Q: The target is a DUF2511 domain-containing protein from Pseudomonas sp. 57B-090624.

Target sequence: MCSGGEEGSTPQGQAVSQSEYGEKWPFTVAQGSVRCEGASWVVFEADGVAYAVNGSARTVAKTYGWAEIDPIWRDDPAAQGTGTTWKVSVSPIIERGLKLCVQ

Starting minibinder: SSYELNRIITLIQIYDFKRAAKLLLNSKDPEALAEKLGEAMKKHAEIKHFRKFVEVLEKKDPNSKAVKIMKKALEEALSR

Modelled complex:
């Protein structure tokens, strides 16, 4: 009876998925969790790998063993053939994670 | 080169506006790079990120020609 609790603001993060975001989902993996560490470090975790998502997290990623998102970051189909390498926006994931930065 | 441009674009997309601005303004040819970046952002950037990036640029160096180029590109994006 106690399985439907609120879990979104824990250090383990909040579940996010392709089914939730549809075509706005920025990653090549189908699901994971997003969390905030420190004051503003947004981390996405999938398949046992933690990724630094925003710039502040990337700055400290080597210290904490976080990967870069680049290998799992989808190319934006709308930008193909334009001479630039735009990726699908990670803003929805960053904004979700920043809301978890409680302190 | 496309390496510099792509690096700045990546930084903008991950909310590292300050480092993106630093790389643009400290590049070997900031005006040429601003022309290319401005065109790319008009086509692809979310307008709120474009506004934020230009805001950061203005605070760093309000009188540079590269910043004026980026402001013009933002104005063109806003006028659609």
């Amino acid at each position: 009876m106690c399985s439907g609790g609120e879990e979104g603001s824990t250090p383990q993060g909040q579940a996010v998925s392709q089914s939730e975001y549809g075509e706005k989902w920025p990653f090549t993996v189908a699901q994971g969790s997003v969390r905030c560490e420190g004051a503003s470090w947004v981390v996405f975790e999938a398949d046992g790998v933690a990724y630094a998502v925003n710039g502040s997290a990337r700055t400290v990623a080597k210290t904490y063993g976080w990967a870069e998102i680049d290998p799992i970051w989808r190319d934006d189909p709308a930008a193909q053939g334009t001479g630039t390498t735009w990726k699908v926006s990670v803003s929805p994931i960053i904004e979700r994670g920043l809301k978890l930065c409680v302190q | 080169s496309s390496y510099e441009l792509n690096r700045i674009i990546t930084l903008i997309q991950i909310y590292d506006f300050k480092r993106a601005a630093k790389l643009l303004l400290n590049s070997k040819d900031p005006e040429a790079l601003a022309e290319k970046l401005g065109e790319a952002m008009k086509k692809h950037a979310e307008i709120k990120h474009f506004r934020k990036f230009v805001e950061v640029l203005e605070k760093k160096d309000p009188n540079s020609k590269a910043v004026k180029i980026m402001k013009k590109a933002l104005e063109e994006a806003l006028s659609r």

A: The structures and binding outcomes here are all computed, and none is measured.

Q: How would you characterise the impact of the binder mutation D16->Q on the bound state?

A: It is predicted to be greatly destabilised. D16, in the loop after helix 1, rests against target G55. The mutant has no reliable placement on the target, so its contacts are unknown. Glutamine's extra length or lack of charge may be responsible. The starting sequence remains the working design.

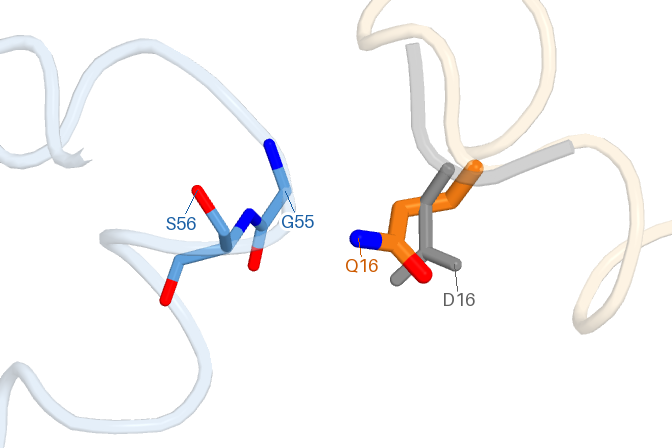
D16->Q near target G55 and S56, with the old side chain gray, the new one orange and target residues blue. Throughout, dashed lines are the polar contacts of just the one model drawn; the text counts only contacts that most of the models share.

Q: Determine whether binding rises after I9->V in helix 1.

A: No, predicted binding stays flat. Isoleucine touches target T84 and W86, while the shorter valine reaches only W86, and binder N6 loses a hydrogen bond to target T85. Keeping the tryptophan contact may be enough. I9 stays.

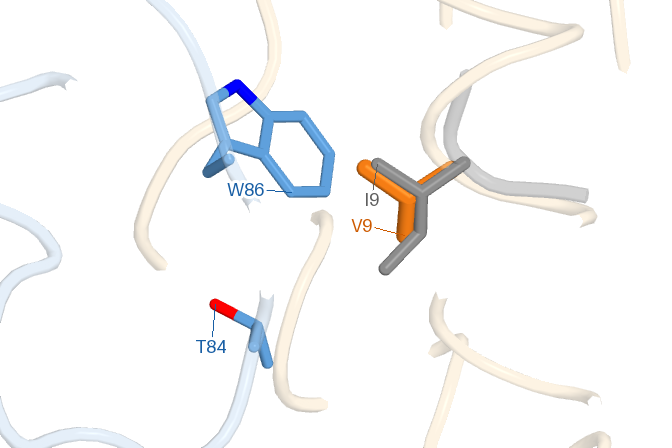
I9->V beside target T84 and W86.

Q: Does L5->Y strengthen the binder's hold on the target?

A: No, modelled binding gets weaker. L5 in helix 1 only grazes target T84, whereas tyrosine lies against it and forms a hydrogen bond. However, binder I9 loses T84, and binder R7 comes near target R58, positive against positive. Those costs may outweigh the gain, and L5 stays.

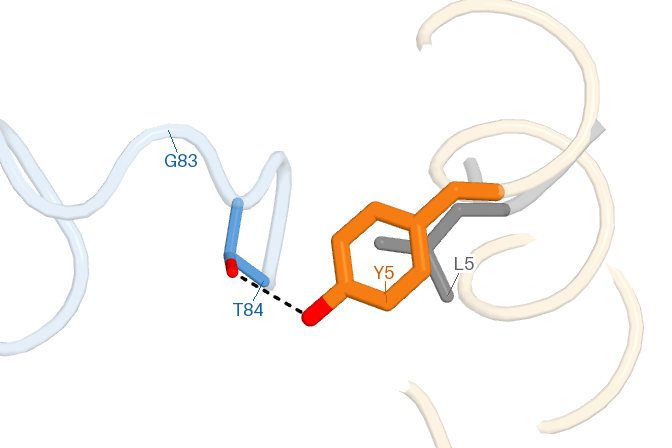
L5->Y beside target G83 and T84.

Q: What does H44->Y in helix 3 do to the bound state?

A: It is predicted to be essentially unaltered. Histidine contacts target A79, T82 and W86 and hydrogen-bonds to T82. Tyrosine gives up T82 but keeps the others, suggesting that another aromatic ring can serve here. The working design keeps H44.

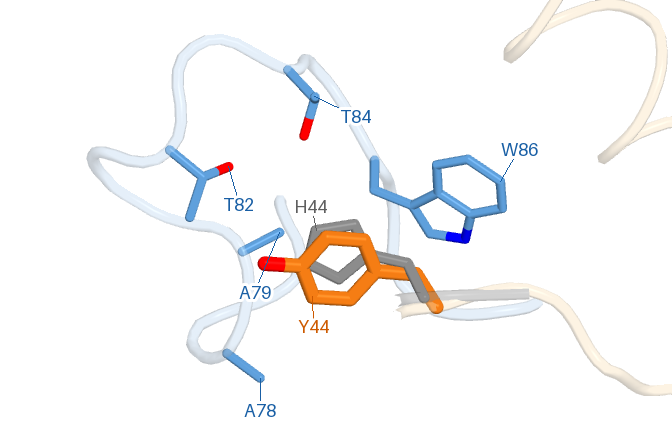
H44->Y among target A79, T82 and W86.

Q: Does binding rise after Q13->K?

A: No, predicted binding falls sharply. Q13 in helix 1 nestles against target W73, W86 and K87 and hydrogen-bonds to the K87 backbone. The mutant yields no dependable complex. Lysine probably cannot reproduce the fit and bonding of the neutral amide, so Q13 stays.

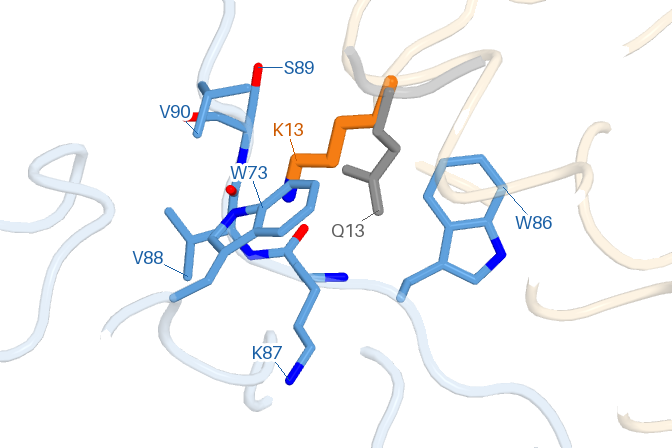
Q13->K laid onto the earlier design's pose, near target W73, W86 and K87.

Q: Does A45->M tighten the binder's grip?

A: No, computed binding stays roughly where it is. A45, in the loop after helix 3, already touches target W86. Methionine does the same without finding a new partner, and binder N6 loses a hydrogen bond to target T85. A45 is retained.

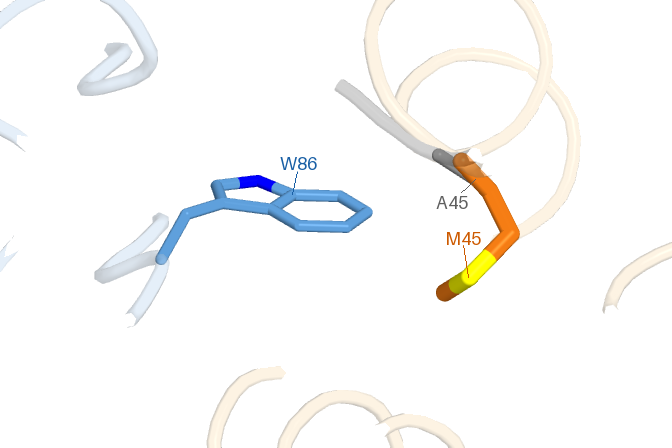
A45->M beside target W86.

Q: How does Q13->D affect the bound state?

A: It is strongly destabilised in the prediction, with no trustworthy arrangement of the two chains. Aspartate is shorter than glutamine, is charged, and lacks an amide to donate a hydrogen bond to the target's K87 backbone. Since lysine also fares badly, the sign of the charge seems not to be the issue. Q13 stays.

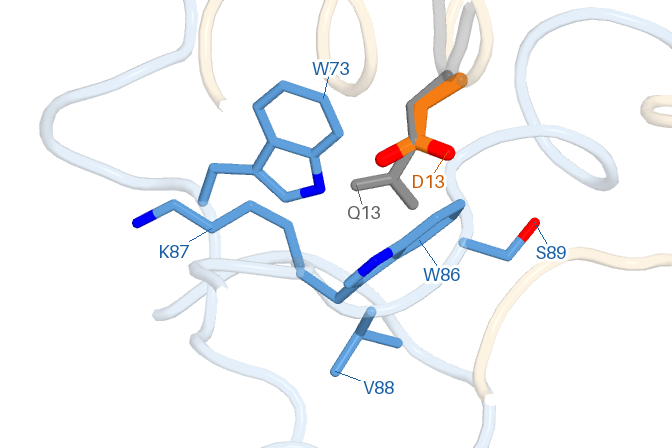
Q13->D laid onto the earlier design's pose, near target W73, W86 and K87.

Q: Determine whether binding rises after Q13->V.

A: No, it is predicted to drop steeply, and the binder's position is again uncertain. Valine is neutral and might suit target W73 and W86, but its short, branched side chain cannot hydrogen-bond. Together, these mutants suggest that the site needs glutamine's reach and amide, which the working design keeps.

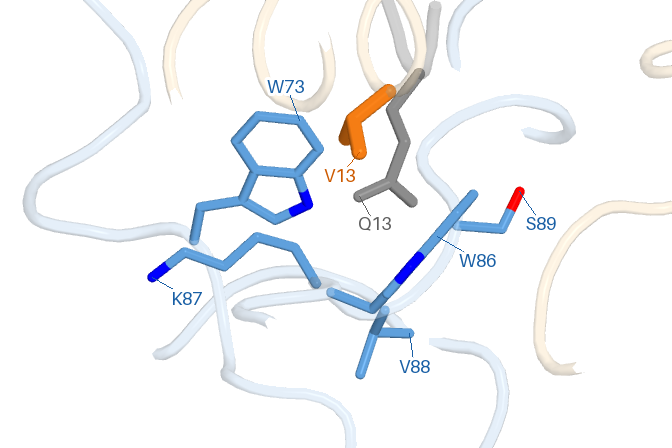
Q13->V laid onto the earlier design's pose, near target W73, W86 and K87.

Q: Does I9->M strengthen the hold on the target?

A: No, predicted binding weakens. Methionine meets target T84 and W86 just as isoleucine does, so the contacts do not explain the decline. Given that valine is tolerated, a compact, branched side chain may fit better than a long, flexible one. I9 stays.

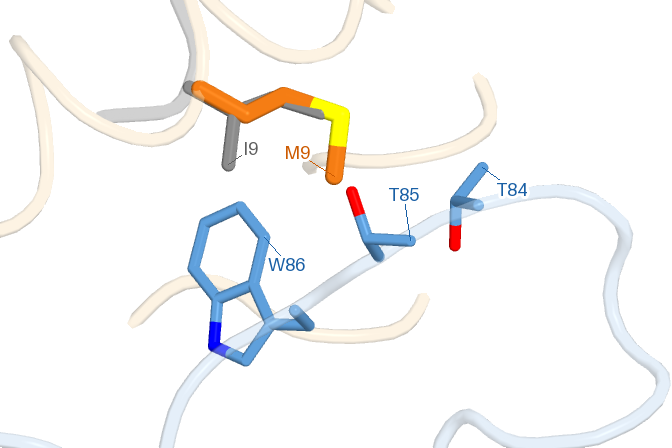
I9->M beside target T84, T85 and W86.

Q: How would you characterise the bound state after A40->L?

A: Its modelled stability is about the same. A40 in helix 3 just brushes target T84 and W86. Leucine settles against T84, while binder N6 loses a hydrogen bond to target T85, so gain and loss may cancel. The mutation is not kept.

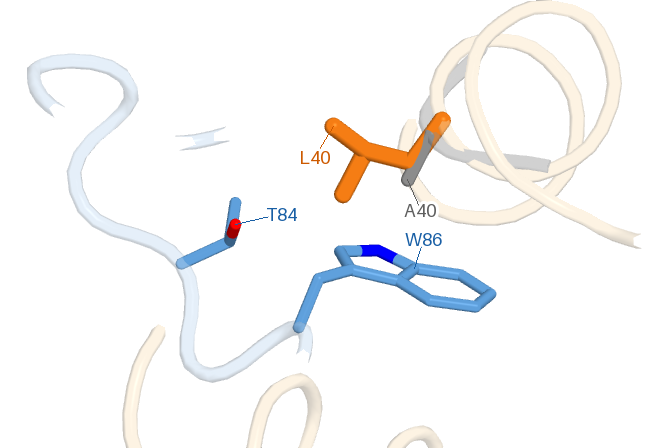
A40->L beside target T84 and W86.

Q: Does binding go up with D16->E?

A: No, it goes down in the prediction. Glutamate still touches target G55, and binder A40 gains contact with target W86, so no lost contact accounts for this. Both longer replacements do worse, the charged one less so, hinting that aspartate's length and charge each matter. D16 stays.

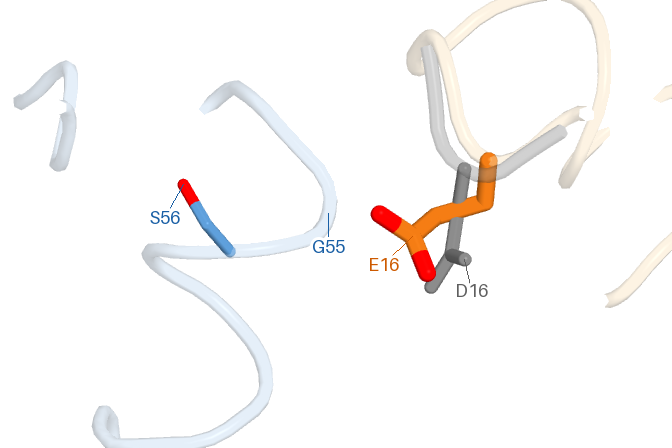
D16->E near target G55 and S56.

Q: Does Y15->S make the binder hold on more firmly?

A: No, binding is expected to weaken. Y15, in the loop after helix 1, lies across target S91, I94 and E95 and hydrogen-bonds to S91 and E95. Serine retains only a faint touch on I94 and is probably too short to cover that hydrophobic side chain. Y15 stays in the working design.

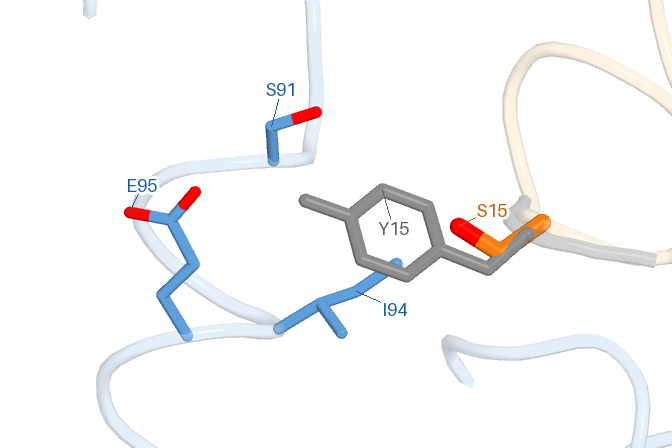
Y15->S facing target S91, I94 and E95.

Q: What is the impact of I14->A on the bound state?

A: The prediction leaves it nearly unaltered. I14 in helix 1 contacts target N54, G55, R58 and W73. Alanine keeps R58, W73 and the backbone-to-backbone hydrogen bond with G55, though its other contacts go and binder Y15 loses its bond to target E95. The backbone may matter more here than side-chain bulk. I14 is retained.

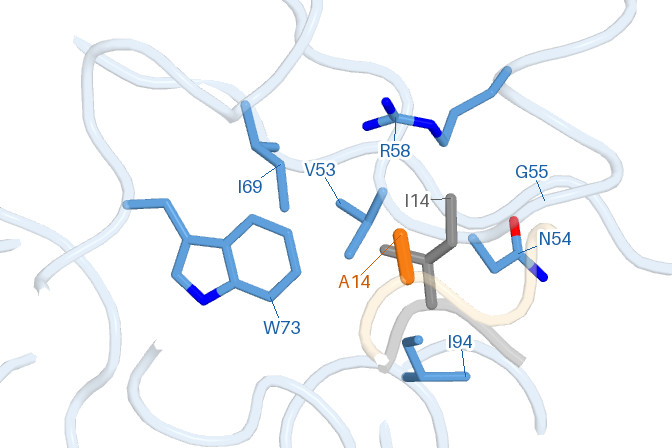
I14->A among target N54, G55, R58 and W73.

Q: Determine whether binding rises after T10->R.

A: Yes, predicted binding rises greatly. T10 in helix 1 touches only target W73, while arginine lies against both W73 and K87. Its long side chain can cover more surface, and its flat, charged tip suits an aromatic ring, which may outweigh repulsion from the positive K87. This mutant becomes the working design.

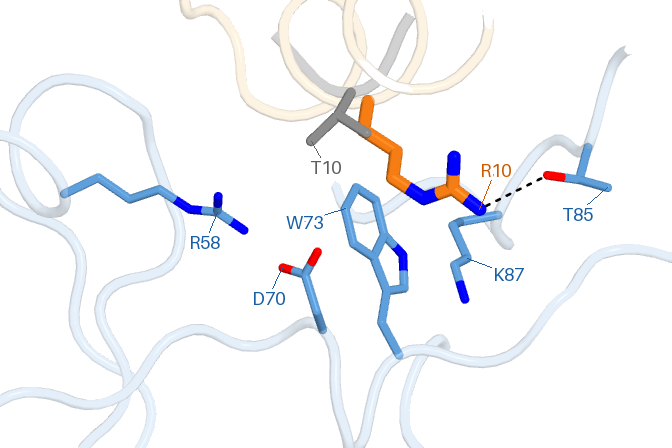
T10->R near target D70, W73 and K87.

Q: Does adding A45->K strengthen the hold on the target?

A: No, modelled binding is weaker than the new working design's. Alanine touches target W86, but lysine finds no lasting partner. Binder H44 loses contact with target A79, and binder E46 loses its hydrogen bond to target S91, although binder H49 gains one. With methionine tolerated earlier, charge seems a likelier problem than size. A45 stays.

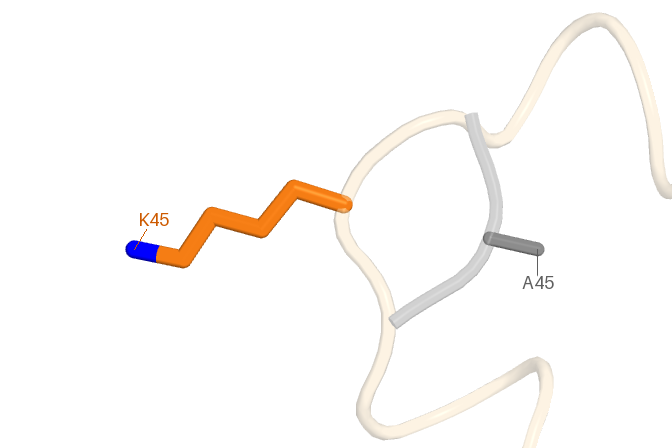
A45->K with the old binder laid onto the new pose and no target residue close enough to be drawn.

Q: How does the bound state respond to E46->R?

A: It is predicted to be destabilised. In the working design, E46 in the loop after helix 3 hydrogen-bonds to target S89 and S91. Arginine touches and bonds to S91 but loses S89. A carboxylate appears better suited to bridging these hydroxyls, and E46 stays.

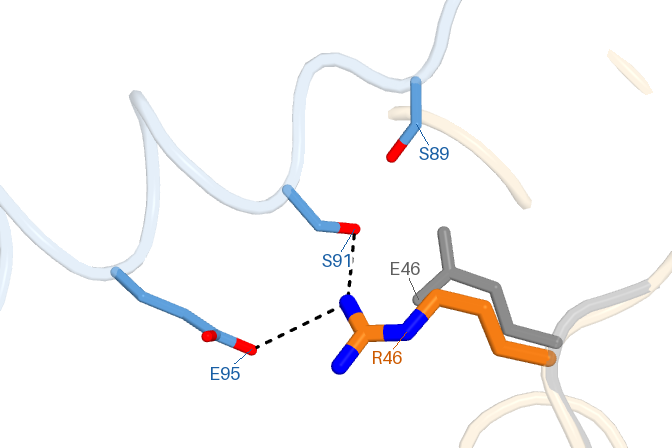
E46->R near target S89, S91 and E95.

Q: Does binding rise after H44->L?

A: No, computed binding falls. Histidine now contacts target A79 and W86 and hydrogen-bonds to the A79 backbone, whereas leucine keeps only W86. Binder N6 and I9 also lose target T84, and binder Q13 loses W86. A new salt bridge from binder R10 to target D70 and a hydrogen bond from binder H49 to target S91 apparently cannot compensate. Tyrosine's earlier tolerance suggests that a ring helps here. H44 stays.

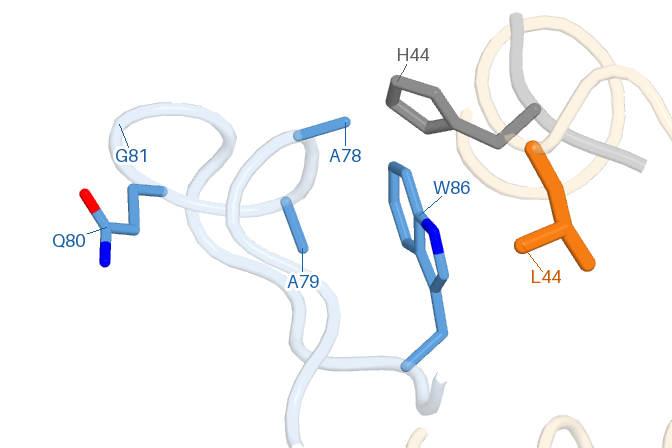
H44->L near target A79, Q80 and W86.

Q: Does Y15->E strengthen the binder's hold?

A: Yes, it is predicted to strengthen binding. Glutamate gives up tyrosine's contacts and hydrogen bonds with target S91 and E95, keeping only I94. Unlike serine, tried before T10->R, it is long enough to rest against I94, but the contacts do not explain why it beats tyrosine. The mutation joins the working design.

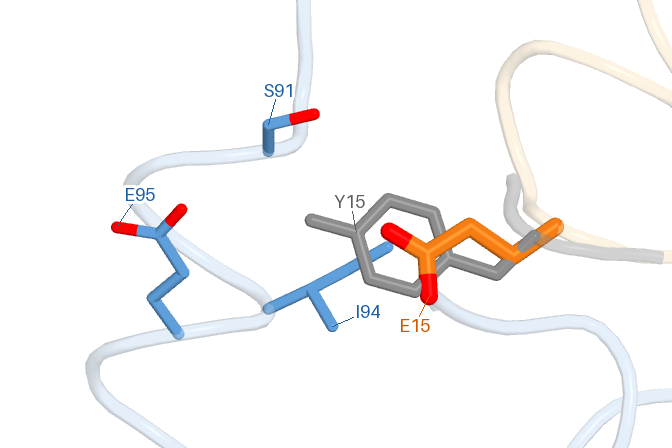
Y15->E facing target S91, I94 and E95.

Q: Which design is best overall?

A: The one carrying T10->R/Y15->E, predicted to bind far better than the start, with a confidently modelled interface.

Final sequence: SSYELNRIIRLIQIEDFKRAAKLLLNSKDPEALAEKLGEAMKKHAEIKHFRKFVEVLEKKDPNSKAVKIMKKALEEALSR

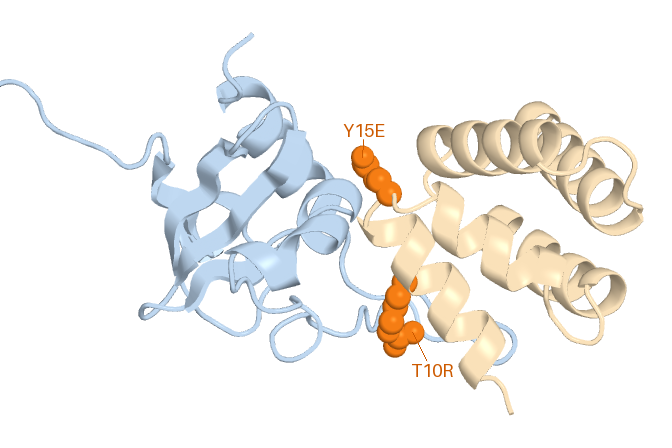
The final complex, with the target pale blue, the binder pale orange and side chains that differ from the start as orange spheres.

Q: What does this target want from a binder?

A: The predictions favor a binder that covers target W73 and W86 and hydrogen-bonds to nearby backbone. Binder Q13 is central, reaching both rings and the K87 backbone. Arginine at binder position 10 gives the largest gain, lying against target W73 and K87. Around target W86, the binder does best with a branched hydrophobic residue at 9, an aromatic ring at 44 and a nonpolar residue at 45, alongside its M41.

Near target G55, the predictions favor aspartate at binder position 16, while 14 makes a backbone bond and tolerates a smaller side chain. They also favor glutamate at 15, against target I94, and at 46, bridging target S89 and S91. The final model includes a salt bridge from binder K48 to target E95, though no mutant tests it.

In the binder, they argue most strongly against lysine, aspartate or valine at 13 and glutamine at 16. They also disfavor tyrosine at 5, methionine at 9, serine at 15, glutamate at 16, leucine at 44 and positive charge at 45 or 46. Extra bulk at 40 or 45 brings no predicted benefit.